Interviewer: Which surface does the binder cover? The target is a bacterial response regulator receiver domain-containing protein, and the binder is a 64-residue minibinder.

The target sequence is MDRTPLILLAERDPYAADFTEHFLRTEGYEVNRVLSAEDALTSAAENPPDVVVVDLLISGANGQRLCSQLLERTRAAVIAISSLASAEAAYSVGAAAFLQKPIEPLELVTEVQKMLNPDAPYPEGKQP

The starting binder is MSEKIRARMRRMLARMSEEDLREHLEFLEEFYEHFTDPVTRERIEEHYAGSLERLAEVERERRQ

In silico complex, binder last:
Amino acid sequence: MDRTPLILLAERDPYAADFTEHFLRTEGYEVNRVLSAEDALTSAAENPPDVVVVDLLISGANGQRLCSQLLERTRAAVIAISSLASAEAAYSVGAAAFLQKPIEPLELVTEVQKMLNPDAPYPEGKQP
Amino acid sequence: MSEKIRARMRRMLARMSEEDLREHLEFLEEFYEHFTDPVTRERIEEHYAGSLERLAEVERERRQ
């Protein structure tokens, strides 16, 4: 049995987080939720995620910094989401994908699967 | 909603048991009342309709 992929969701808005988490869990992923950049870094250190989904407005202007810090400290791919930031801003700090809010949750699931399985039809960690 | 996303939605729904579908529908119903954003509401409506259609299919299969 493959290990269940762990997604770290860094999202301050509880309704957006609930919506996003619901679809991620429905696809068979485990989800850890954090509300701040500091908690994201602590959580990633304690429970290394396979993918991090970061709202770039978490902690105000510090979302881009958080992406850089996560990429330096973990092996996880980072997917950036934002109401305000551009895709260019997200990619400049190393995010592997960017989604504009309000997001379509199945588009996010698609990006997560790409990060977990960039080249294979049976990704390690994919749920049945 | 794009055809690519609709296809993914159908695949997700196909893996759900009847119980999972009913819980999913309840989530969408409750969530819908909390959003005023028209784009998000439209997306929830599309997911809800697809889920209802799938539940009807499951119910028909069970009766056969």
């Amino acid at each position: 049995m493959d290990r269940t992929p762990l997604i770290l969701l860094a999202e301050r808005d509880p309704y957006a987080a609930d919506f996003t988490e619901h679809f991620l869990r429905t696809e068979g992923y485990e989800v850890n939720r954090v509300l701040s950049a500091e908690d994201a870094l602590t959580s990633a250190a304690e429970n290394p995620p396979d993918v991090v989904v970061v709202d770039l407005l978490i902690s105000g202007a510090n979302g881009q910094r958080l992406c850089s810090q996560l990429l330096e400290r973990t092996r996880a791919a980072v997917i950036a989401i934002s109401s305000l930031a551009s895709a260019e801003a997200a990619y400049s700090v190393g995010a592997a994908a960017f989604l504009q809010k309000p997001i379509e949750p199945l588009e996010l699931v698609t990006e997560v699967q790409k990060m977990l399985n960039p080249d294979a039809p049976y990704p390690e960690g994919k749920q049945p | 909603m794009s055809e690519k996303i609709r296809a993914r939605m159908r695949r997700m729904l196909a893996r759900m048991s009847e119980e999972d579908l009913r819980e999913h529908l309840e989530f969408l119903e409750e969530f819908y009342e909390h959003f005023t954003d028209p784009v998000t509401r439209e997306r929830i409506e599309e997911h809800y309709a697809g889920s209802l259609e799938r539940l009807a299919e499951v119910e028909r299969e069970r009766r056969q």

Designer: Its three helices cover a mostly helical patch. One side runs from target Y15 to E27 and includes the rings of F19, H22 and F23. The other runs from the loop at P102, I103 and E104 into a helix bearing L106, V109, T110 and Q113. All structures and outcomes here are computed, and none is measured in an experiment.

Interviewer: Take R43M, in the binder's third helix. The arginine hydrogen-bonds to the backbone of target P102 and I103 and rests against E104. What happens?

Designer: It gives a predicted gain, and this mutant becomes the incumbent, the best design so far. Methionine gives up the hydrogen bonds and lies against I103 and E104. Perhaps a flexible nonpolar chain suits this loop because it covers the surface without the cost of stripping water from a charged group.

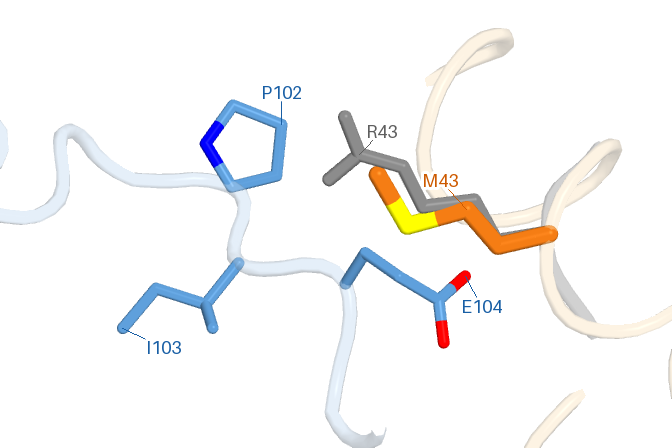
R43M beside target P102, I103 and E104, with the old side chain gray, the new one orange and target residues blue. Each close-up shows one of several predicted models, with close polar atoms joined by dashes; the description keeps to bonds found in a majority of the models.

Interviewer: What about F31M with H34K, both in the second helix? In the incumbent, F31 touches target Y15 and F19, while H34 touches Y15.

Designer: The predicted gain is large, so both changes join R43M in the incumbent. M31 meets target D18 and F19, and K34 stays against Y15. Binder F27 now reaches D18 and binder F35 reaches A16 and F19, though binder M12 loses touch with target E27. Replacing rigid rings with flexible chains may let the neighbors settle closer, but I cannot credit either change alone.

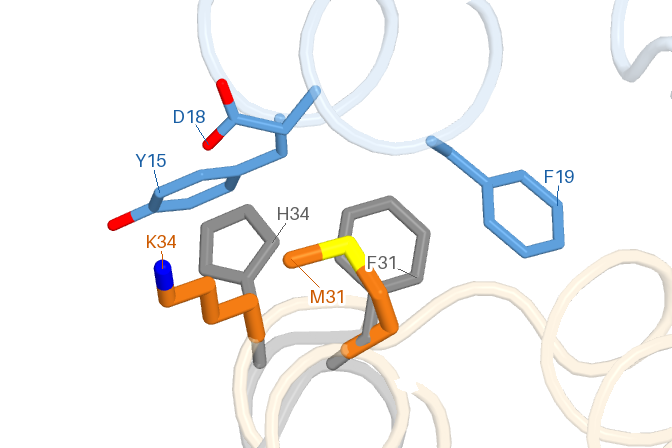
F31M and H34K with target Y15, D18 and F19.

Interviewer: In the first helix, binder R8 lies against target L106, V109 and T110 and hydrogen-bonds to T110 and Q113. How does R8K fare?

Designer: It is predicted to be harmless, with no gain, so the incumbent stays. Lysine still touches V109 and T110 and bonds to Q113, but loses the L106 contact and the bond to T110. A long chain with a positive tip appears sufficient.

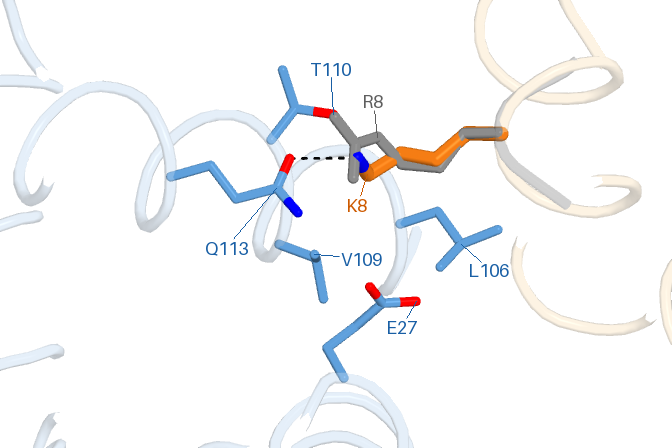
R8K with target E27, L106, V109, T110 and Q113.

Interviewer: And A7P with E59L, in the first and third helices? Neither original residue has a steady target contact.

Designer: That mutant is expected to be a much weaker binder and is dropped. The new residues make no steady contact either, and binder F35 slips off target A16. Proline lacks the backbone NH that a helix needs for hydrogen bonding, so I suspect it distorts the first helix, although E59L could contribute.

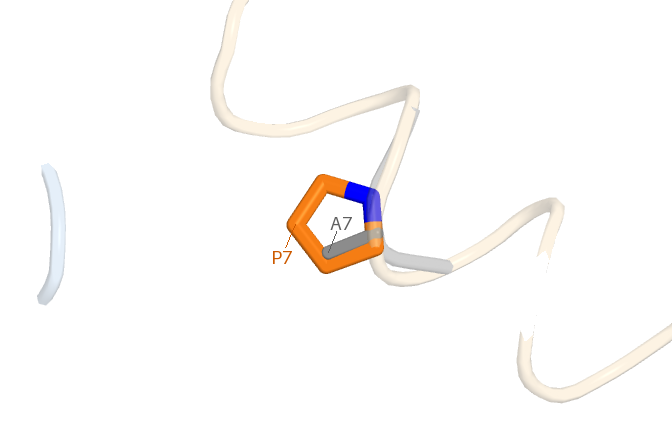
A7P, with no target residue close enough to draw.

Interviewer: E33Q removes a charge from the second helix, where the glutamate has no lasting contact with the target. What follows?

Designer: Neither a gain nor a loss is predicted, and E33 stays. Glutamine also remains clear of the target, which probably explains the indifference. Binder K4 comes near the like-charged target K114 without evident cost.

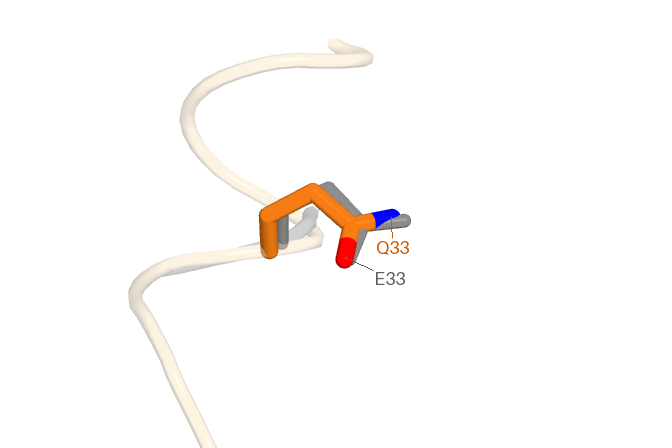
E33Q, with no target residue within drawing range.

Interviewer: Consider D20E in the second helix with S51G in the third. Neither the aspartate nor the serine steadily touches the target.

Designer: The pair is predicted to be harmless but no help, so it is not kept. Both positions remain out of contact, and binder K4 again approaches target K114. Glycine usually destabilizes a helix, but no penalty shows in this combination.

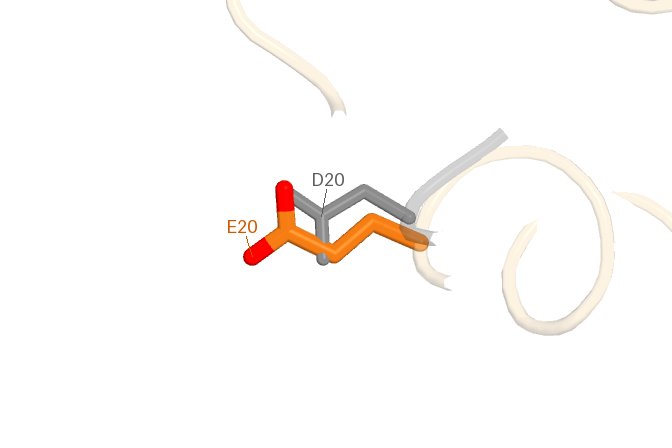
D20E, with no target residue near enough to show.

Interviewer: Binder H24, in the second helix, hydrogen-bonds to target H22 and sits against F23. What does H24F do?

Designer: It brings a large predicted loss, and the histidine stays. Phenylalanine touches both H22 and F23, but its ring has no nitrogen for the hydrogen bond. I infer that this spot needs a polar partner for H22, or has too little room for the larger ring.

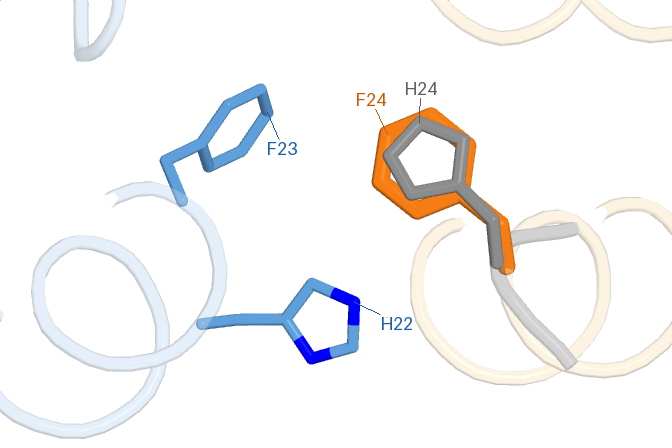
H24F with target H22 and F23.

Interviewer: What about S51G alone, at that third-helix position with no steady contact?

Designer: The prediction is essentially unchanged, so the serine remains. Glycine makes no contact, and binder R8 no longer nestles against target T110. As in the paired mutant, the serine side chain seems dispensable.

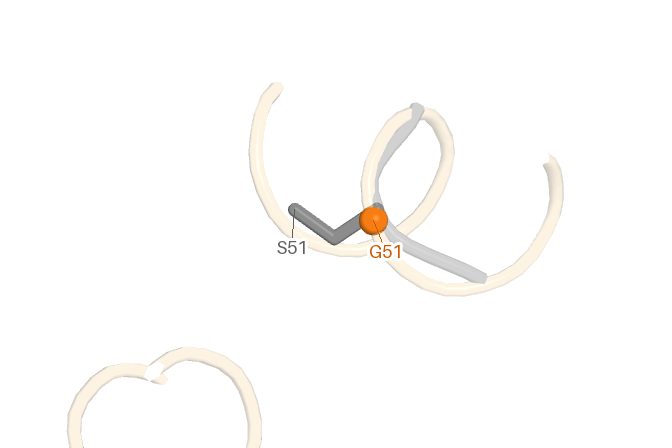
S51G, with no target residue close enough to appear.

Interviewer: Binder V39, in the third helix, touches target P102. How does V39I compare?

Designer: It is predicted to be harmless, without displacing the incumbent. Isoleucine touches the same proline, and its extra carbon finds no new partner. Either branched nonpolar side chain seems to serve.

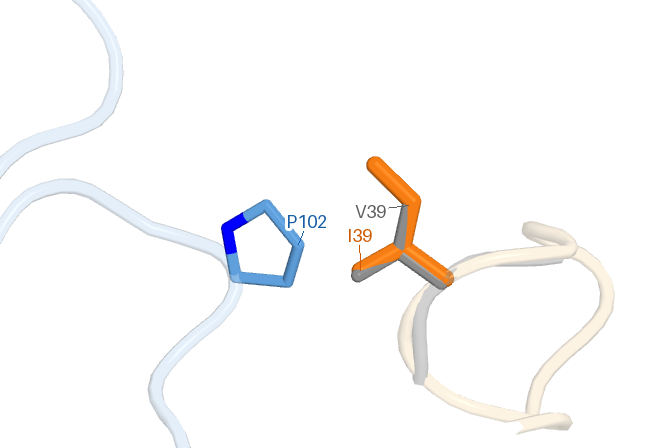
V39I beside target P102.

Interviewer: I44A shortens a third-helix side chain that rests on target F19. What is the effect?

Designer: No real gain or loss is predicted, and I44 is retained. Alanine only grazes F19, and binder F35 loses target A16. However, binder M31 picks up target Y15, while binder T40 and M43 reach P102. Those shifts may compensate, and other binder residues still cover F19.

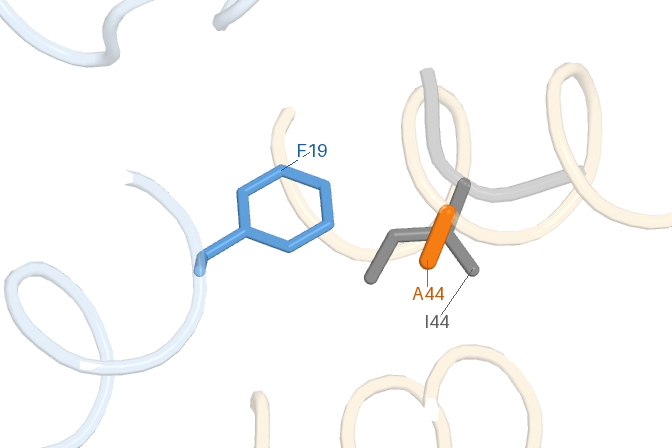
I44A beside target F19.

Interviewer: Back in the first helix, binder I5 lies against target E104, L106 and E107. How does I5F come out?

Designer: It is predicted to be harmful and is set aside. Phenylalanine keeps E104 and L106 but loses E107, and binder F35 leaves target A16. The bulky, rigid ring may fit poorly here and nudge the binder out of position.

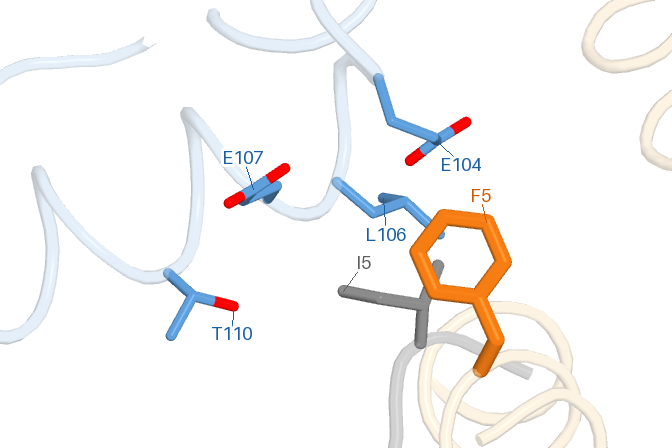
I5F with target E104, L106, E107 and T110.

Interviewer: And F27L? This phenylalanine in the binder's second helix touches target D18, F19 and H22.

Designer: I expect a much weaker binder, so F27 stays. Leucine reaches only H22. Binder M31 also loses target D18, F35 loses A16, and K4 approaches target K114. The broad aromatic face probably spans this stretch of the target helix in a way that leucine cannot.

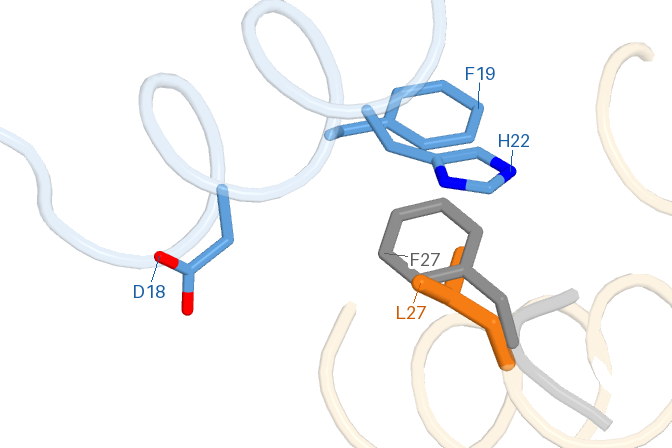
F27L with target D18, F19 and H22.

Interviewer: Suppose E18A accompanies V39I. Binder E18, in the second helix, has no steady contact, and V39 touches target P102.

Designer: Together they are predicted to be neutral, and neither is adopted. Binder A18 stays clear of the target while I39 keeps P102. Since V39I alone is also neutral, the glutamate's charge seems to matter little.

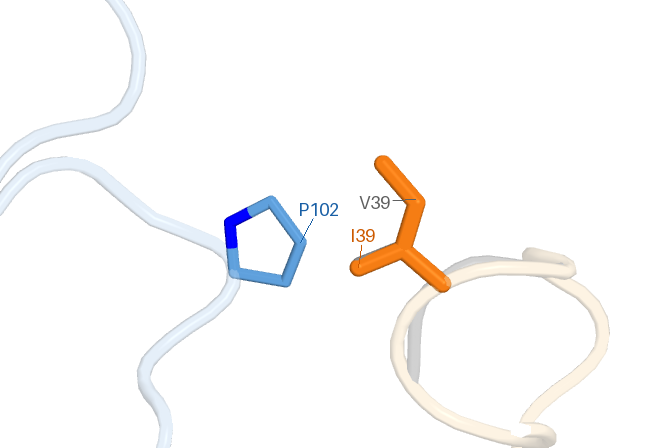
V39I from the mutant with E18A, beside target P102.

Interviewer: What if R8K accompanies V39I? The arginine touches target L106, V109 and T110 and bonds to T110 and Q113, while the valine meets P102.

Designer: This too is predicted to be harmless, leaving the incumbent in place. K8 touches L106, V109 and T110 and bonds to Q113, and I39 stays on P102. The hydrogen bond to T110 again looks dispensable.

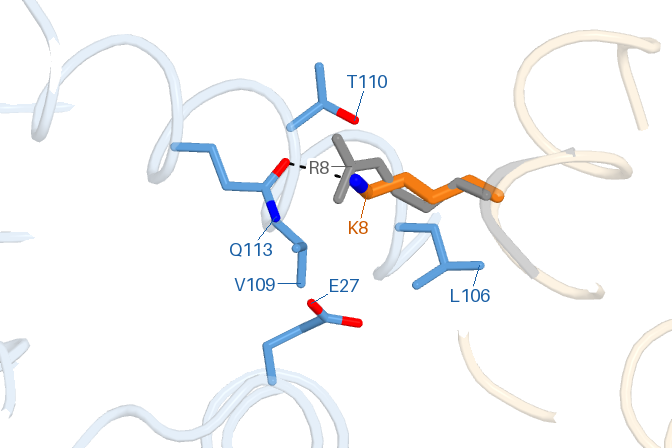
R8K with target E27, L106, V109, T110 and Q113.

Interviewer: I5T puts a small polar residue where binder I5 contacts target E104, L106 and E107. What is predicted?

Designer: Neither gain nor loss, so the isoleucine stays. Threonine keeps E104 and L106 and loses E107, just as phenylalanine does. Losing E107 is therefore unlikely to explain the predicted harm from I5F. Shape is a better guess, since threonine and isoleucine are both compact and branch near the backbone.

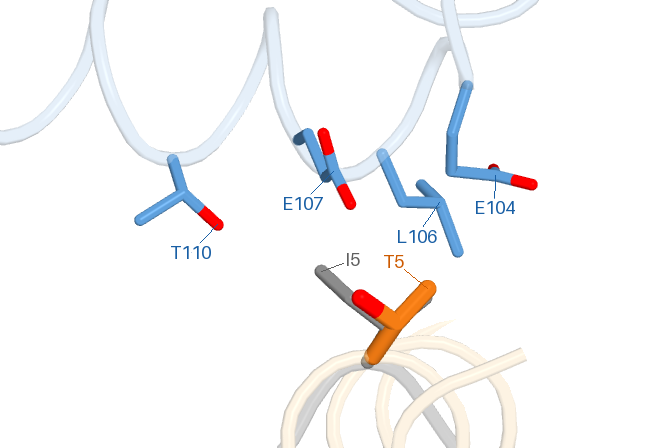
I5T with target E104, L106, E107 and T110.

Interviewer: How about E3L, early in the first helix, where the glutamate has no steady target contact?

Designer: It is predicted to be harmless and is not carried forward. Leucine finds no steady partner either, so its nonpolar surface presumably has nothing to add.

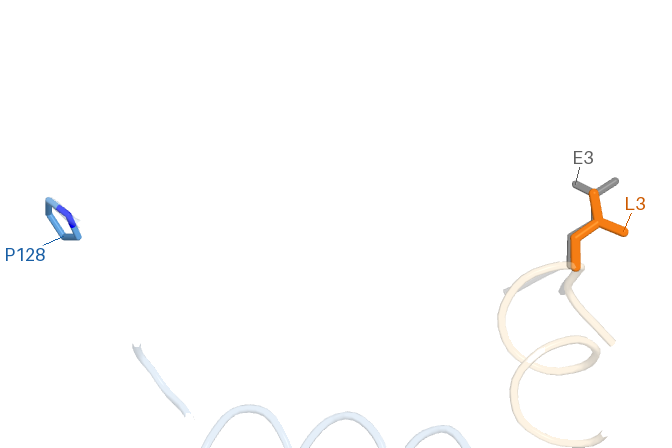
E3L with target P128.

Interviewer: Which design comes out best overall?

Designer: The one carrying R43M, F31M and H34K. It is expected to be a much stronger binder than the start, and its interface is predicted with confidence.

Its sequence is MSEKIRARMRRMLARMSEEDLREHLEFLEEMYEKFTDPVTREMIEEHYAGSLERLAEVERERRQ

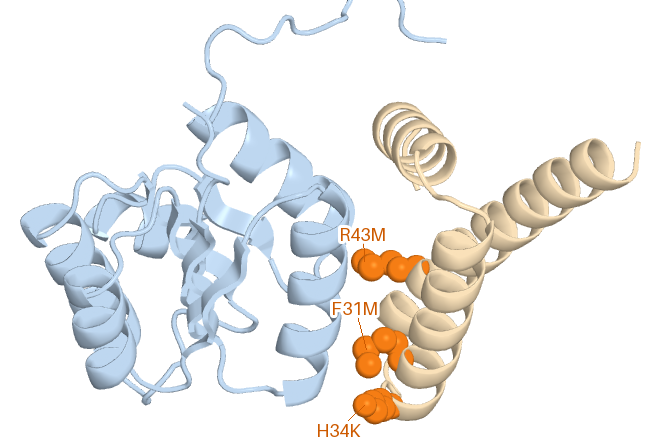
The final complex, with the target pale blue, the binder pale orange and the side chains that differ from the start as orange spheres.

Interviewer: What does this target want from a binder?

Designer: The predictions favor an aromatic ring at binder position 27, across target D18, F19 and H22, and a hydrogen-bonding histidine at 24, facing H22. They favor methionine at 43 against the target loop, and M31 with K34, as a pair, over the region from Y15 to F19. Position 5 takes a compact branched residue, 8 takes arginine or lysine, and 39 takes valine or isoleucine, while 44 tolerates alanine.

Other modelled contacts go untested: binder M9 on target L106, M12 on F23 and T26, R15 in a salt bridge with E27, F35 on Y15, A16 and F19, and H47 on F23 and L106 with a hydrogen bond to E104.

The predictions argue against phenylalanine at 5 or 24, leucine at 27, and probably proline within the first helix. None of the changes tried away from the interface offers a predicted gain.